# A nanobody against the loop and helices of PrtN

Let's begin with an arginine. It sat in a loop of our target, the pyocin activator protein PrtN from Acinetobacter, where the starting nanobody met it with both a negative charge and aromatic rings.

Target sequence: MLTDLTTSDYLFLKYRSVHIKLEDVVKEYYPNLNKENMLTRARQQRFPFTCFRIDESQKGAFFVNLHELAEVIDDIYRIQYSIFQNKVQKAIKAS

Starting nanobody: QVQLAESGGGLVQPGGSLRLSCSASGGTVIIHKMGWYRQAPGKQRELVASIINNTLRTTNYADSVKGRFTISRDNVEKRVYLEMNNLKPEDTAVYYCNAVSFLDEYWGQGTQVTVSS

Predicted structure:
């Protein structure tokens, strides 16, 4: 039951949208990044995910796709898990 | 600490081609996006091309280079390439490699590209 929730499921429960406002992502993961610098990084595509506007105006909010954000988060976990498994295998072989 | 090394810049005639290479080394973080930016004298640094390490391998290009430049990534060696074709004098700039992890970003030292007769 608890293992049935994906990262995308968790993100949807948290943000309640498939397109998440960049401001909300930044508030959680980049707390020291001010709004001006956030917008500059978004316009220059300097986040690990695609930043896009639904509204054509330069004042429109930037959004992040929930599934693309989930892939970034999962990649972090996957690499850390691989490092952990290698450490466990080395400890077993040394015993 | 992730370190980026660019290569492939130089002097080329209009209509010519260059291939830029950037390799990432060091650090234990995952690089989720790599890209090329350029800065001409007196101008702001601008995006040229980027590629995200996601299932779709999402790419983004500046309008001024679409159809002429191609970004690609070598997954095995943590390396990104920029193939630049049909070069114009307006492409003259210092080209910087950029790498983005989840929390941080990294910049190379830059490589000069000069397009001149």
């Amino acid at each position: 039951m608890l293992t049935d929730l994906t990262t995308s499921d968790y993100l949807f429960l948290k943000y309640r949208s498939v397109h998440i406002k960049l401001e909300d992502v930044v508030k959680e993961y980049y707390p020291n990044l001010n709004k001006e610098n956030m917008l500059t990084r978004a316009r220059q595509q300097r986040f690990p995910f695609t930043c896009f506007r639904i509204d054509e105006s330069q004042k429109g909010a930037f959004f992040v796709n929930l599934h693309e954000l989930a892939e970034v988060i999962d990649d972090i976990y996957r690499i850390q898990y691989s490092i952990f498994q290698n450490k466990v295998q080395k400890a077993i072989k040394a015993s | 600490q992730v370190q980026l090394a660019e290569s492939g810049g130089g002097l080329v005639q209009p209509g010519g081609s260059l291939r830029l290479s950037c390799s990432a080394s060091g650090g234990t973080v995952i690089i989720h996006k790599m890209g090329w930016y350029r800065q001409a004298p007196g101008k702001q640094r601008e995006l040229v091309a980027s590629i995200i390490n996601n299932t779709l391998r999402t790419t983004n290009y500046a309008d001024s280079v679409k159809g002429r430049f191609t970004i690609s990534r070598d997954n095995v060696e943590k390396r990104v390439y920029l193939e630049m074709n049909n070069l114009k004098p307006e492409d003259t700039a210092v080209y910087y490699c950029n790498a983005v992890s989840f929390l941080d970003e990294y910049w190379g030292q830059g490589t000069q590209v000069t397009v001149s007769s």

That arginine was the target's Arg46. Numbering ran sequentially along each chain, with no antibody scheme. Nothing here was measured: the complexes were predicted, and effects on binding were estimated from their modelled interfaces. Each variant mutated the best nanobody so far, which we'll call the reference.

## CDR3 and the hydrophobic patch

We started with p.Leu103Trp, where the leucine grazed the target's Tyr29 and Tyr30. Computed binding held steady. The tryptophan only brushed Tyr29, so its larger ring apparently found little to do.

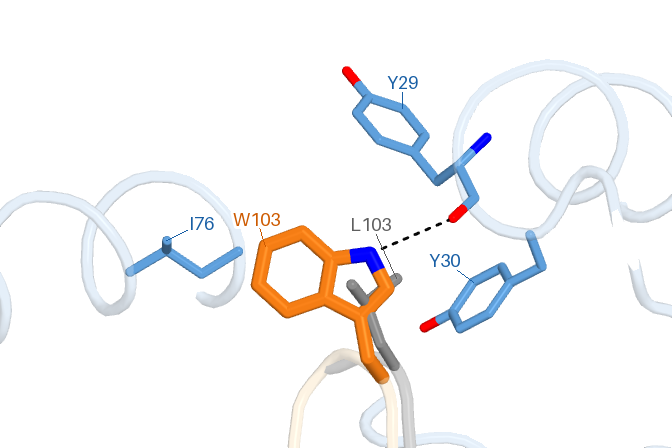
In p.Leu103Trp, the old side chain is gray, the new one orange, and target Tyr29, Tyr30 and Ile76 blue. Dashes in these pictures mark polar contacts in a single prediction; the text follows the consensus of the predictions, so the two can differ.

Next door came p.Phe102Trp. Phe102 lay against the target's Tyr29, Val72 and Ile76, with its backbone hydrogen-bonded to Tyr30. Again, computed binding hardly moved. Tryptophan kept those partners and reached Pro48, Leu69 and Ile73, while the nanobody's Trp107 lost target Arg46. Phenylalanine may already have covered the patch well enough.

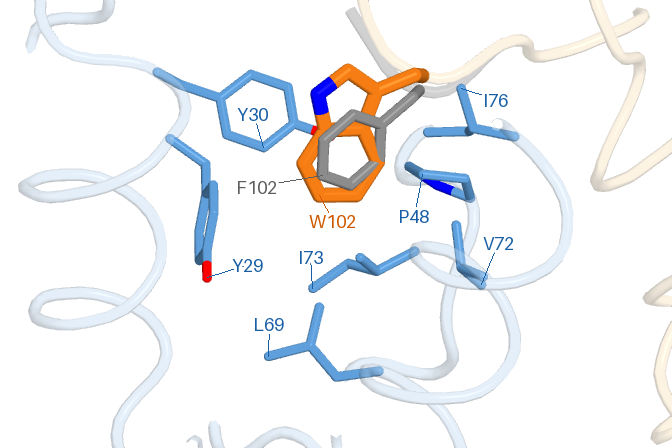
Here p.Phe102Trp appears with target Tyr29, Pro48, Val72 and Ile76.

What about p.Phe102Val, at that same patch? It was expected to hurt. No reliable complex emerged, but a short, branched side chain probably could not fill the space as a ring did.

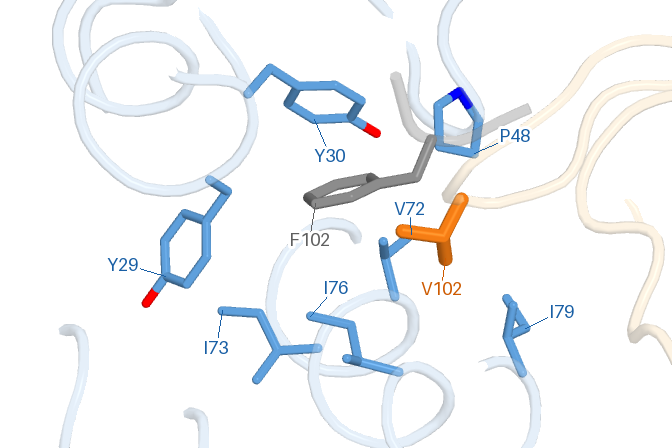
Target Tyr29, Tyr30, Val72 and Ile76 accompany p.Phe102Val.

## Along the target's loop and neighboring helices

In p.Val29Ser + p.Ile52Asn + p.Leu56Gly, only CDR2's Ile52 had steady target partners, Phe49 and Thr50. Computed binding went up, and this became the reference. Asn52 hydrogen-bonded to target Thr50 and Glu68, and the nanobody's Lys33 gained bonds to the loop; Ser29 and Gly56 made no steady contact. An amide plausibly suited these polar partners, though no mutation was isolated.

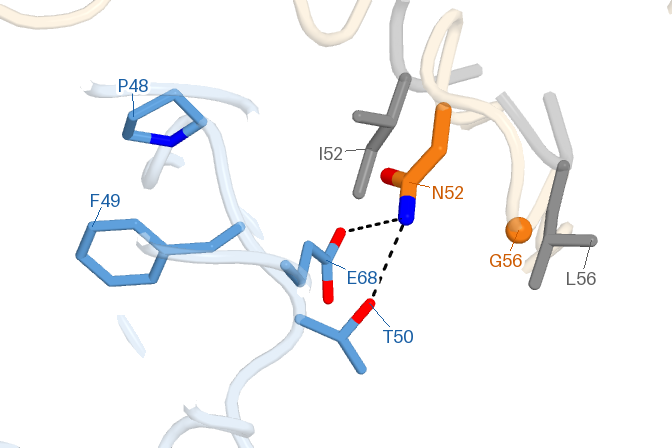
The pair p.Ile52Asn + p.Leu56Gly is shown with target Phe49, Thr50 and Glu68.

Then came p.His32Arg + p.Ser101Val + p.Phe102Trp. CDR1's His32 rested on target Pro48, Val72 and Asp75, Ser101 skimmed Pro48, and Phe102 occupied its patch. Together they left computed binding level. Arg32 formed a salt bridge with Asp75, Trp102 added Pro48, and Val101 had no steady partner. Perhaps the cost of stripping water from the charges offset their pairing.

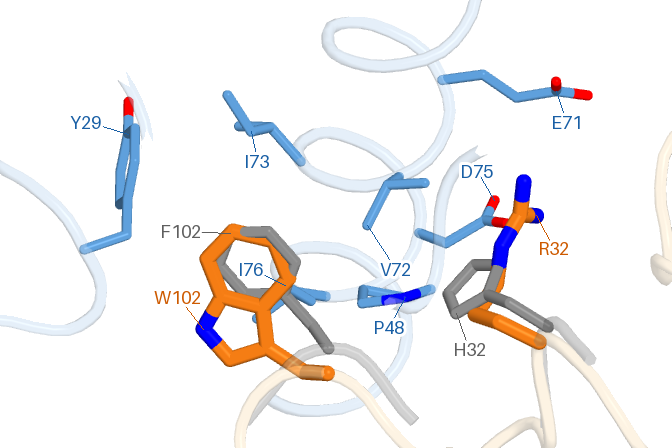
This view sets p.His32Arg + p.Phe102Trp among target Tyr29, Pro48, Val72 and Asp75.

Take p.Lys33Arg + p.Asn52Leu + p.Glu105Gly. Lys33 bonded to target Gln45 and the backbone of Gln45, Phe47 and Phe49; Asn52 held Thr50 and Glu68; Glu105 formed a salt bridge with Arg46. Computed binding went down sharply, leaving no trustworthy pose. Removing polar partners while enlarging residue 33 may have been too much at once.

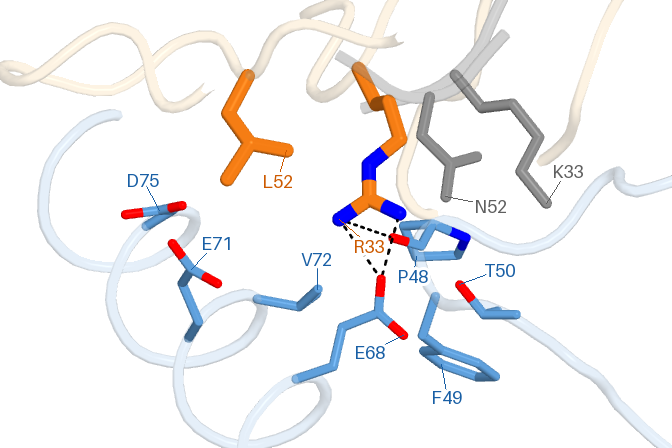
Target Pro48, Phe49, Thr50 and Glu68 are drawn with p.Lys33Arg + p.Asn52Leu.

With p.His32Asn, we returned to the histidine on target Pro48, Val72 and Asp75. Computed binding was essentially unchanged. Asparagine kept the packing on Pro48 and Val72 and hydrogen-bonded to Asp75, suggesting that several polar side chains could serve.

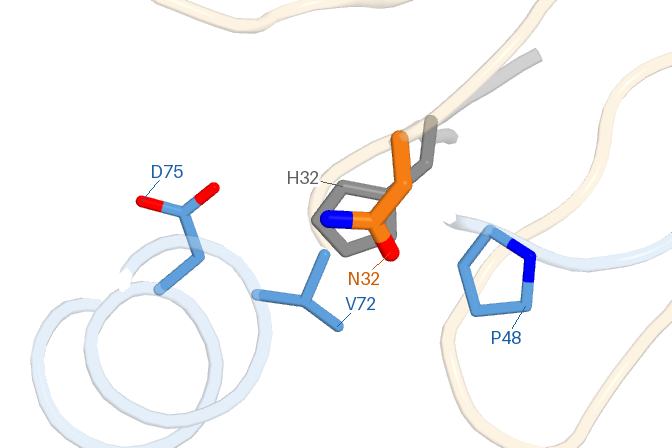
Here p.His32Asn is shown beside target Pro48, Val72 and Asp75.

Now consider p.Ile30Tyr + p.Phe102Ile + p.Glu105Tyr. The nanobody's Ile30 leaned on target Asp75 and Ile79, Phe102 covered the hydrophobic patch, and Glu105 paired with Arg46. This was expected to hurt badly, and the complex could not be placed reliably. Losing the ring at 102 echoed the valine result, but the lost charge or bulkier residue 30 could also have mattered.

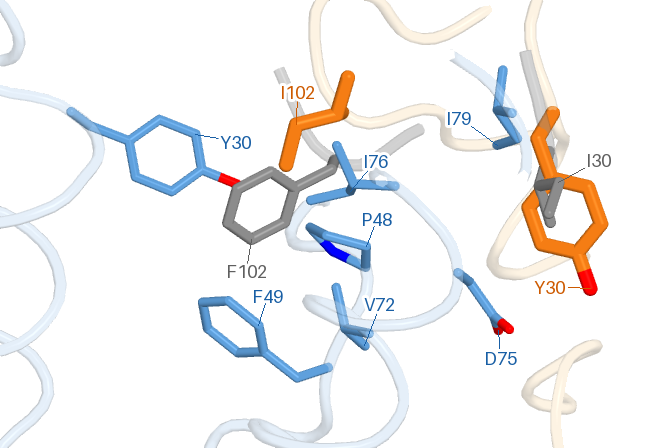
The pair p.Ile30Tyr + p.Phe102Ile appears with target Val72, Asp75, Ile76 and Ile79.

In p.Ser101Gly, the serine had only skimmed target Pro48. Computed binding stayed put. Glycine skimmed it too, so the hydroxyl seemed dispensable.

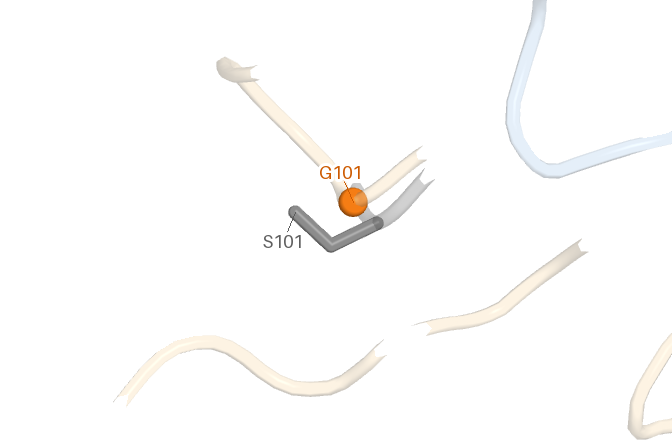
The close-up shows p.Ser101Gly, with no target residue near enough to draw.

Next was p.Asn54Pro + p.Val100Gly + p.Glu105Gln. Asn54 bonded to target Glu68 and the Pro48 backbone, Val100 nestled against Arg46, Phe47 and Pro48, and Glu105 paired with Arg46. Down went computed binding, by a wide margin, with no dependable pose. Proline cannot donate hydrogen bonds, glycine offers no side chain, and glutamine lacks the charge; any of these could have contributed.

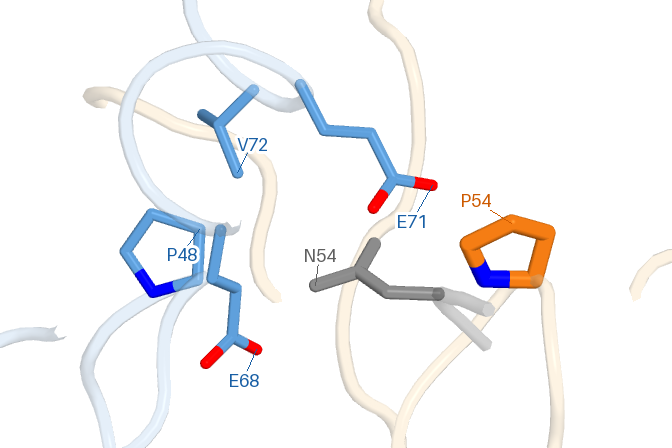
Laid onto the reference's pose, p.Asn54Pro is shown with target Pro48, Glu68, Glu71 and Val72.

The mutation p.Lys33Asn replaced the lysine that bonded along the target's loop at Gln45, Phe47 and Phe49. It was expected to help, and became the reference. Asn33 kept just the bond to the Gln45 backbone, while the nanobody's Glu105 gained packing on Arg46. These contacts did not readily explain the gain; perhaps a short, neutral amide was cheaper to bury than a flexible, charged lysine.

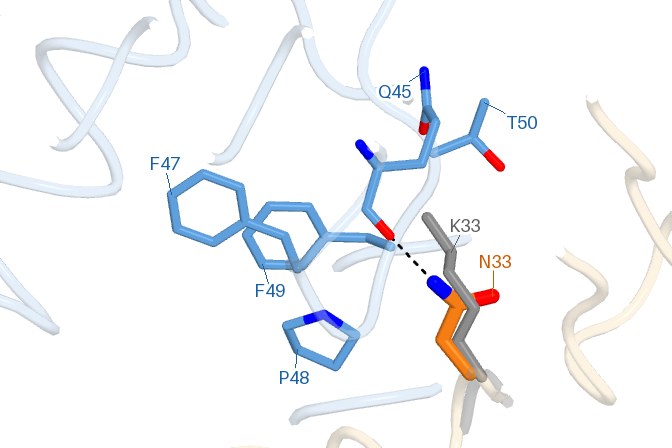
Target Gln45, Phe47, Pro48 and Phe49 accompany p.Lys33Asn.

In p.Asn33Lys + p.Thr55Val + p.Val100Asn, Asn33 had held the target's Gln45 backbone, Thr55 had bonded to Glu71, and Val100 had rested on Arg46 through Pro48. Computed binding went down. Lys33 regained its loop bonds, and Asn100 kept the packing and bonded to target Arg41, but Val55 lost Glu71. Undoing the previous gain and removing threonine's hydroxyl were both plausible costs.

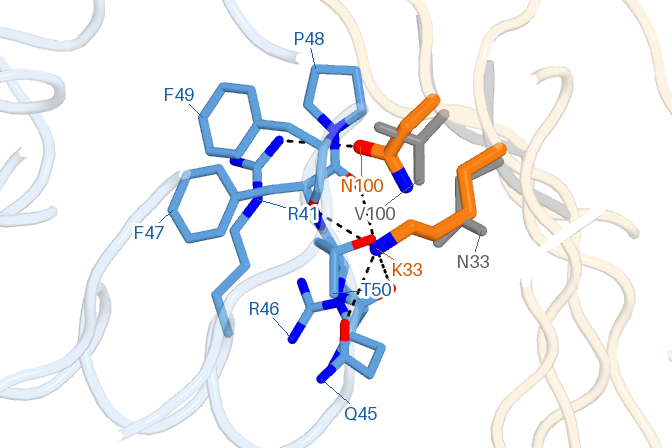
Here p.Asn33Lys + p.Val100Asn appears with target Arg41, Gln45, Arg46 and Phe47.

Then we had p.Asn52Leu + p.Ser101Thr + p.Glu105Thr, at the residues bonding to target Thr50 and Glu68, skimming Pro48, and pairing with Arg46, respectively. The combination was expected to hurt. Leu52 merely lay against Phe49, Thr101 still skimmed Pro48, and Thr105 only grazed Arg41 and Arg46. The missing hydrogen bonds and salt bridge were the likeliest causes.

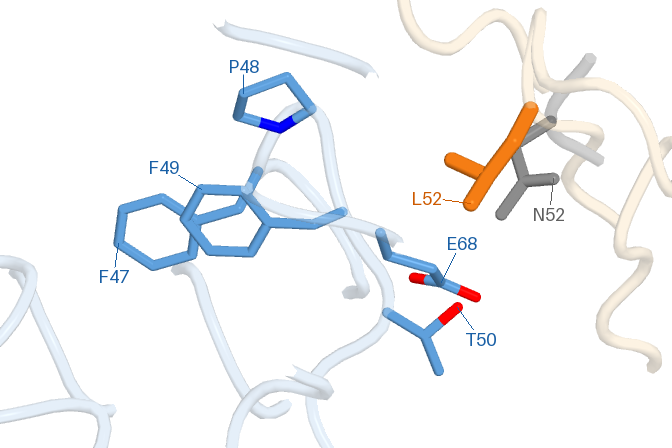
This view shows p.Asn52Leu with target Phe49, Thr50 and Glu68.

## The rim of the interface

We revisited p.Leu103Trp in the current reference, where Leu103 had no steady target contact. This time computed binding went up, and the mutation was kept. Trp103 now settled against target Tyr29, ring against ring. The intervening mutations may have shifted the fit enough to allow what had earlier been only a brush.

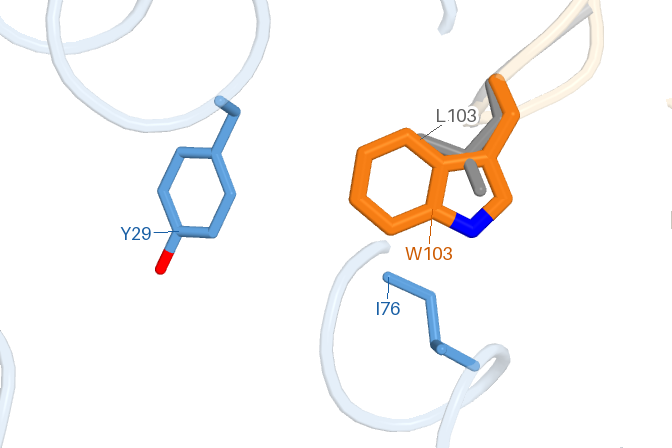
Target Tyr29 and Ile76 are drawn beside p.Leu103Trp.

With p.Thr28Ser, we changed a CDR1 threonine that just reached target Ile79. Computed binding showed no real change. Serine lightly touched Ile79 and Ile83, so the methyl group probably mattered little.

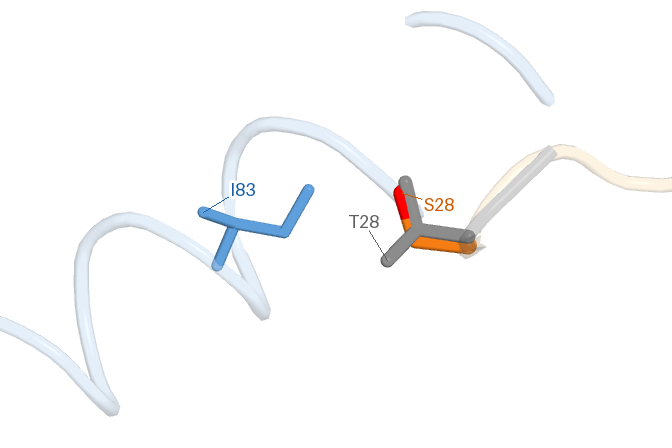
Here p.Thr28Ser is shown near target Ile83.

In p.Ser50Thr + p.Thr55Ser + p.Ser101Phe, the nanobody's Ser50 grazed target Gln45, Thr55 bonded to Glu71, and Ser101 skimmed Pro48. Computed binding went down. The new threonine packed against Gln45, but Ser55 and Phe101 had no steady partners, and the nanobody's Asn54 lost the Pro48 backbone. Serine kept a hydroxyl yet lost Glu71, hinting that threonine's shape mattered too, although the mutations were not separated.

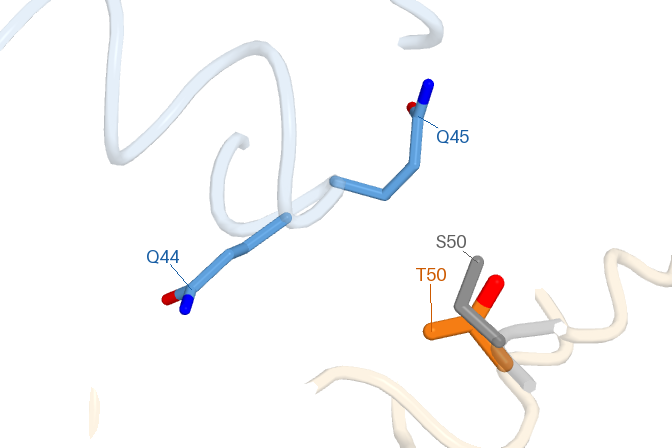
Target Gln44 and Gln45 accompany p.Ser50Thr.

## What the site favored

The best design carried p.Val29Ser + p.Lys33Asn + p.Ile52Asn + p.Leu56Gly + p.Leu103Trp. Its computed binding was far above the start's, with moderate confidence in the predicted interface.

Final nanobody: QVQLAESGGGLVQPGGSLRLSCSASGGTSIIHNMGWYRQAPGKQRELVASINNNTGRTTNYADSVKGRFTISRDNVEKRVYLEMNNLKPEDTAVYYCNAVSFWDEYWGQGTQVTVSS

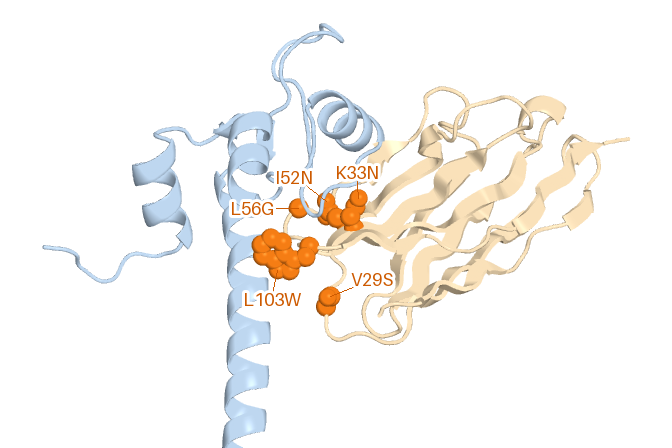
The whole final complex shows the target in pale blue, the nanobody in pale orange, and side chains changed from the start as orange spheres.

So what did PrtN want? The predictions favored an aromatic ring at nanobody position 102, over target Tyr29, Val72 and Ile76, and, in the improved background, tryptophan at 103 against Tyr29. At 33, they preferred a short, neutral amide to lysine for meeting the target's loop backbone.

In CDR2, they favored polar partners: Asn52 for target Thr50, Asn54 for Glu68, and Thr55 for Glu71. Around target Arg46, they favored keeping the acidic Glu105 and hydrophobic Val100, alongside the untested framework rings Tyr37 and Trp107. The evidence for these CDR2 and Arg46 contacts came only from combined mutations.

Nanobody positions 28, 32 and 101 tolerated some change. The predictions argued against swapping the ring at 102 for a branched aliphatic side chain, and against combinations that stripped CDR2's hydrogen bonds or the charge facing that arginine.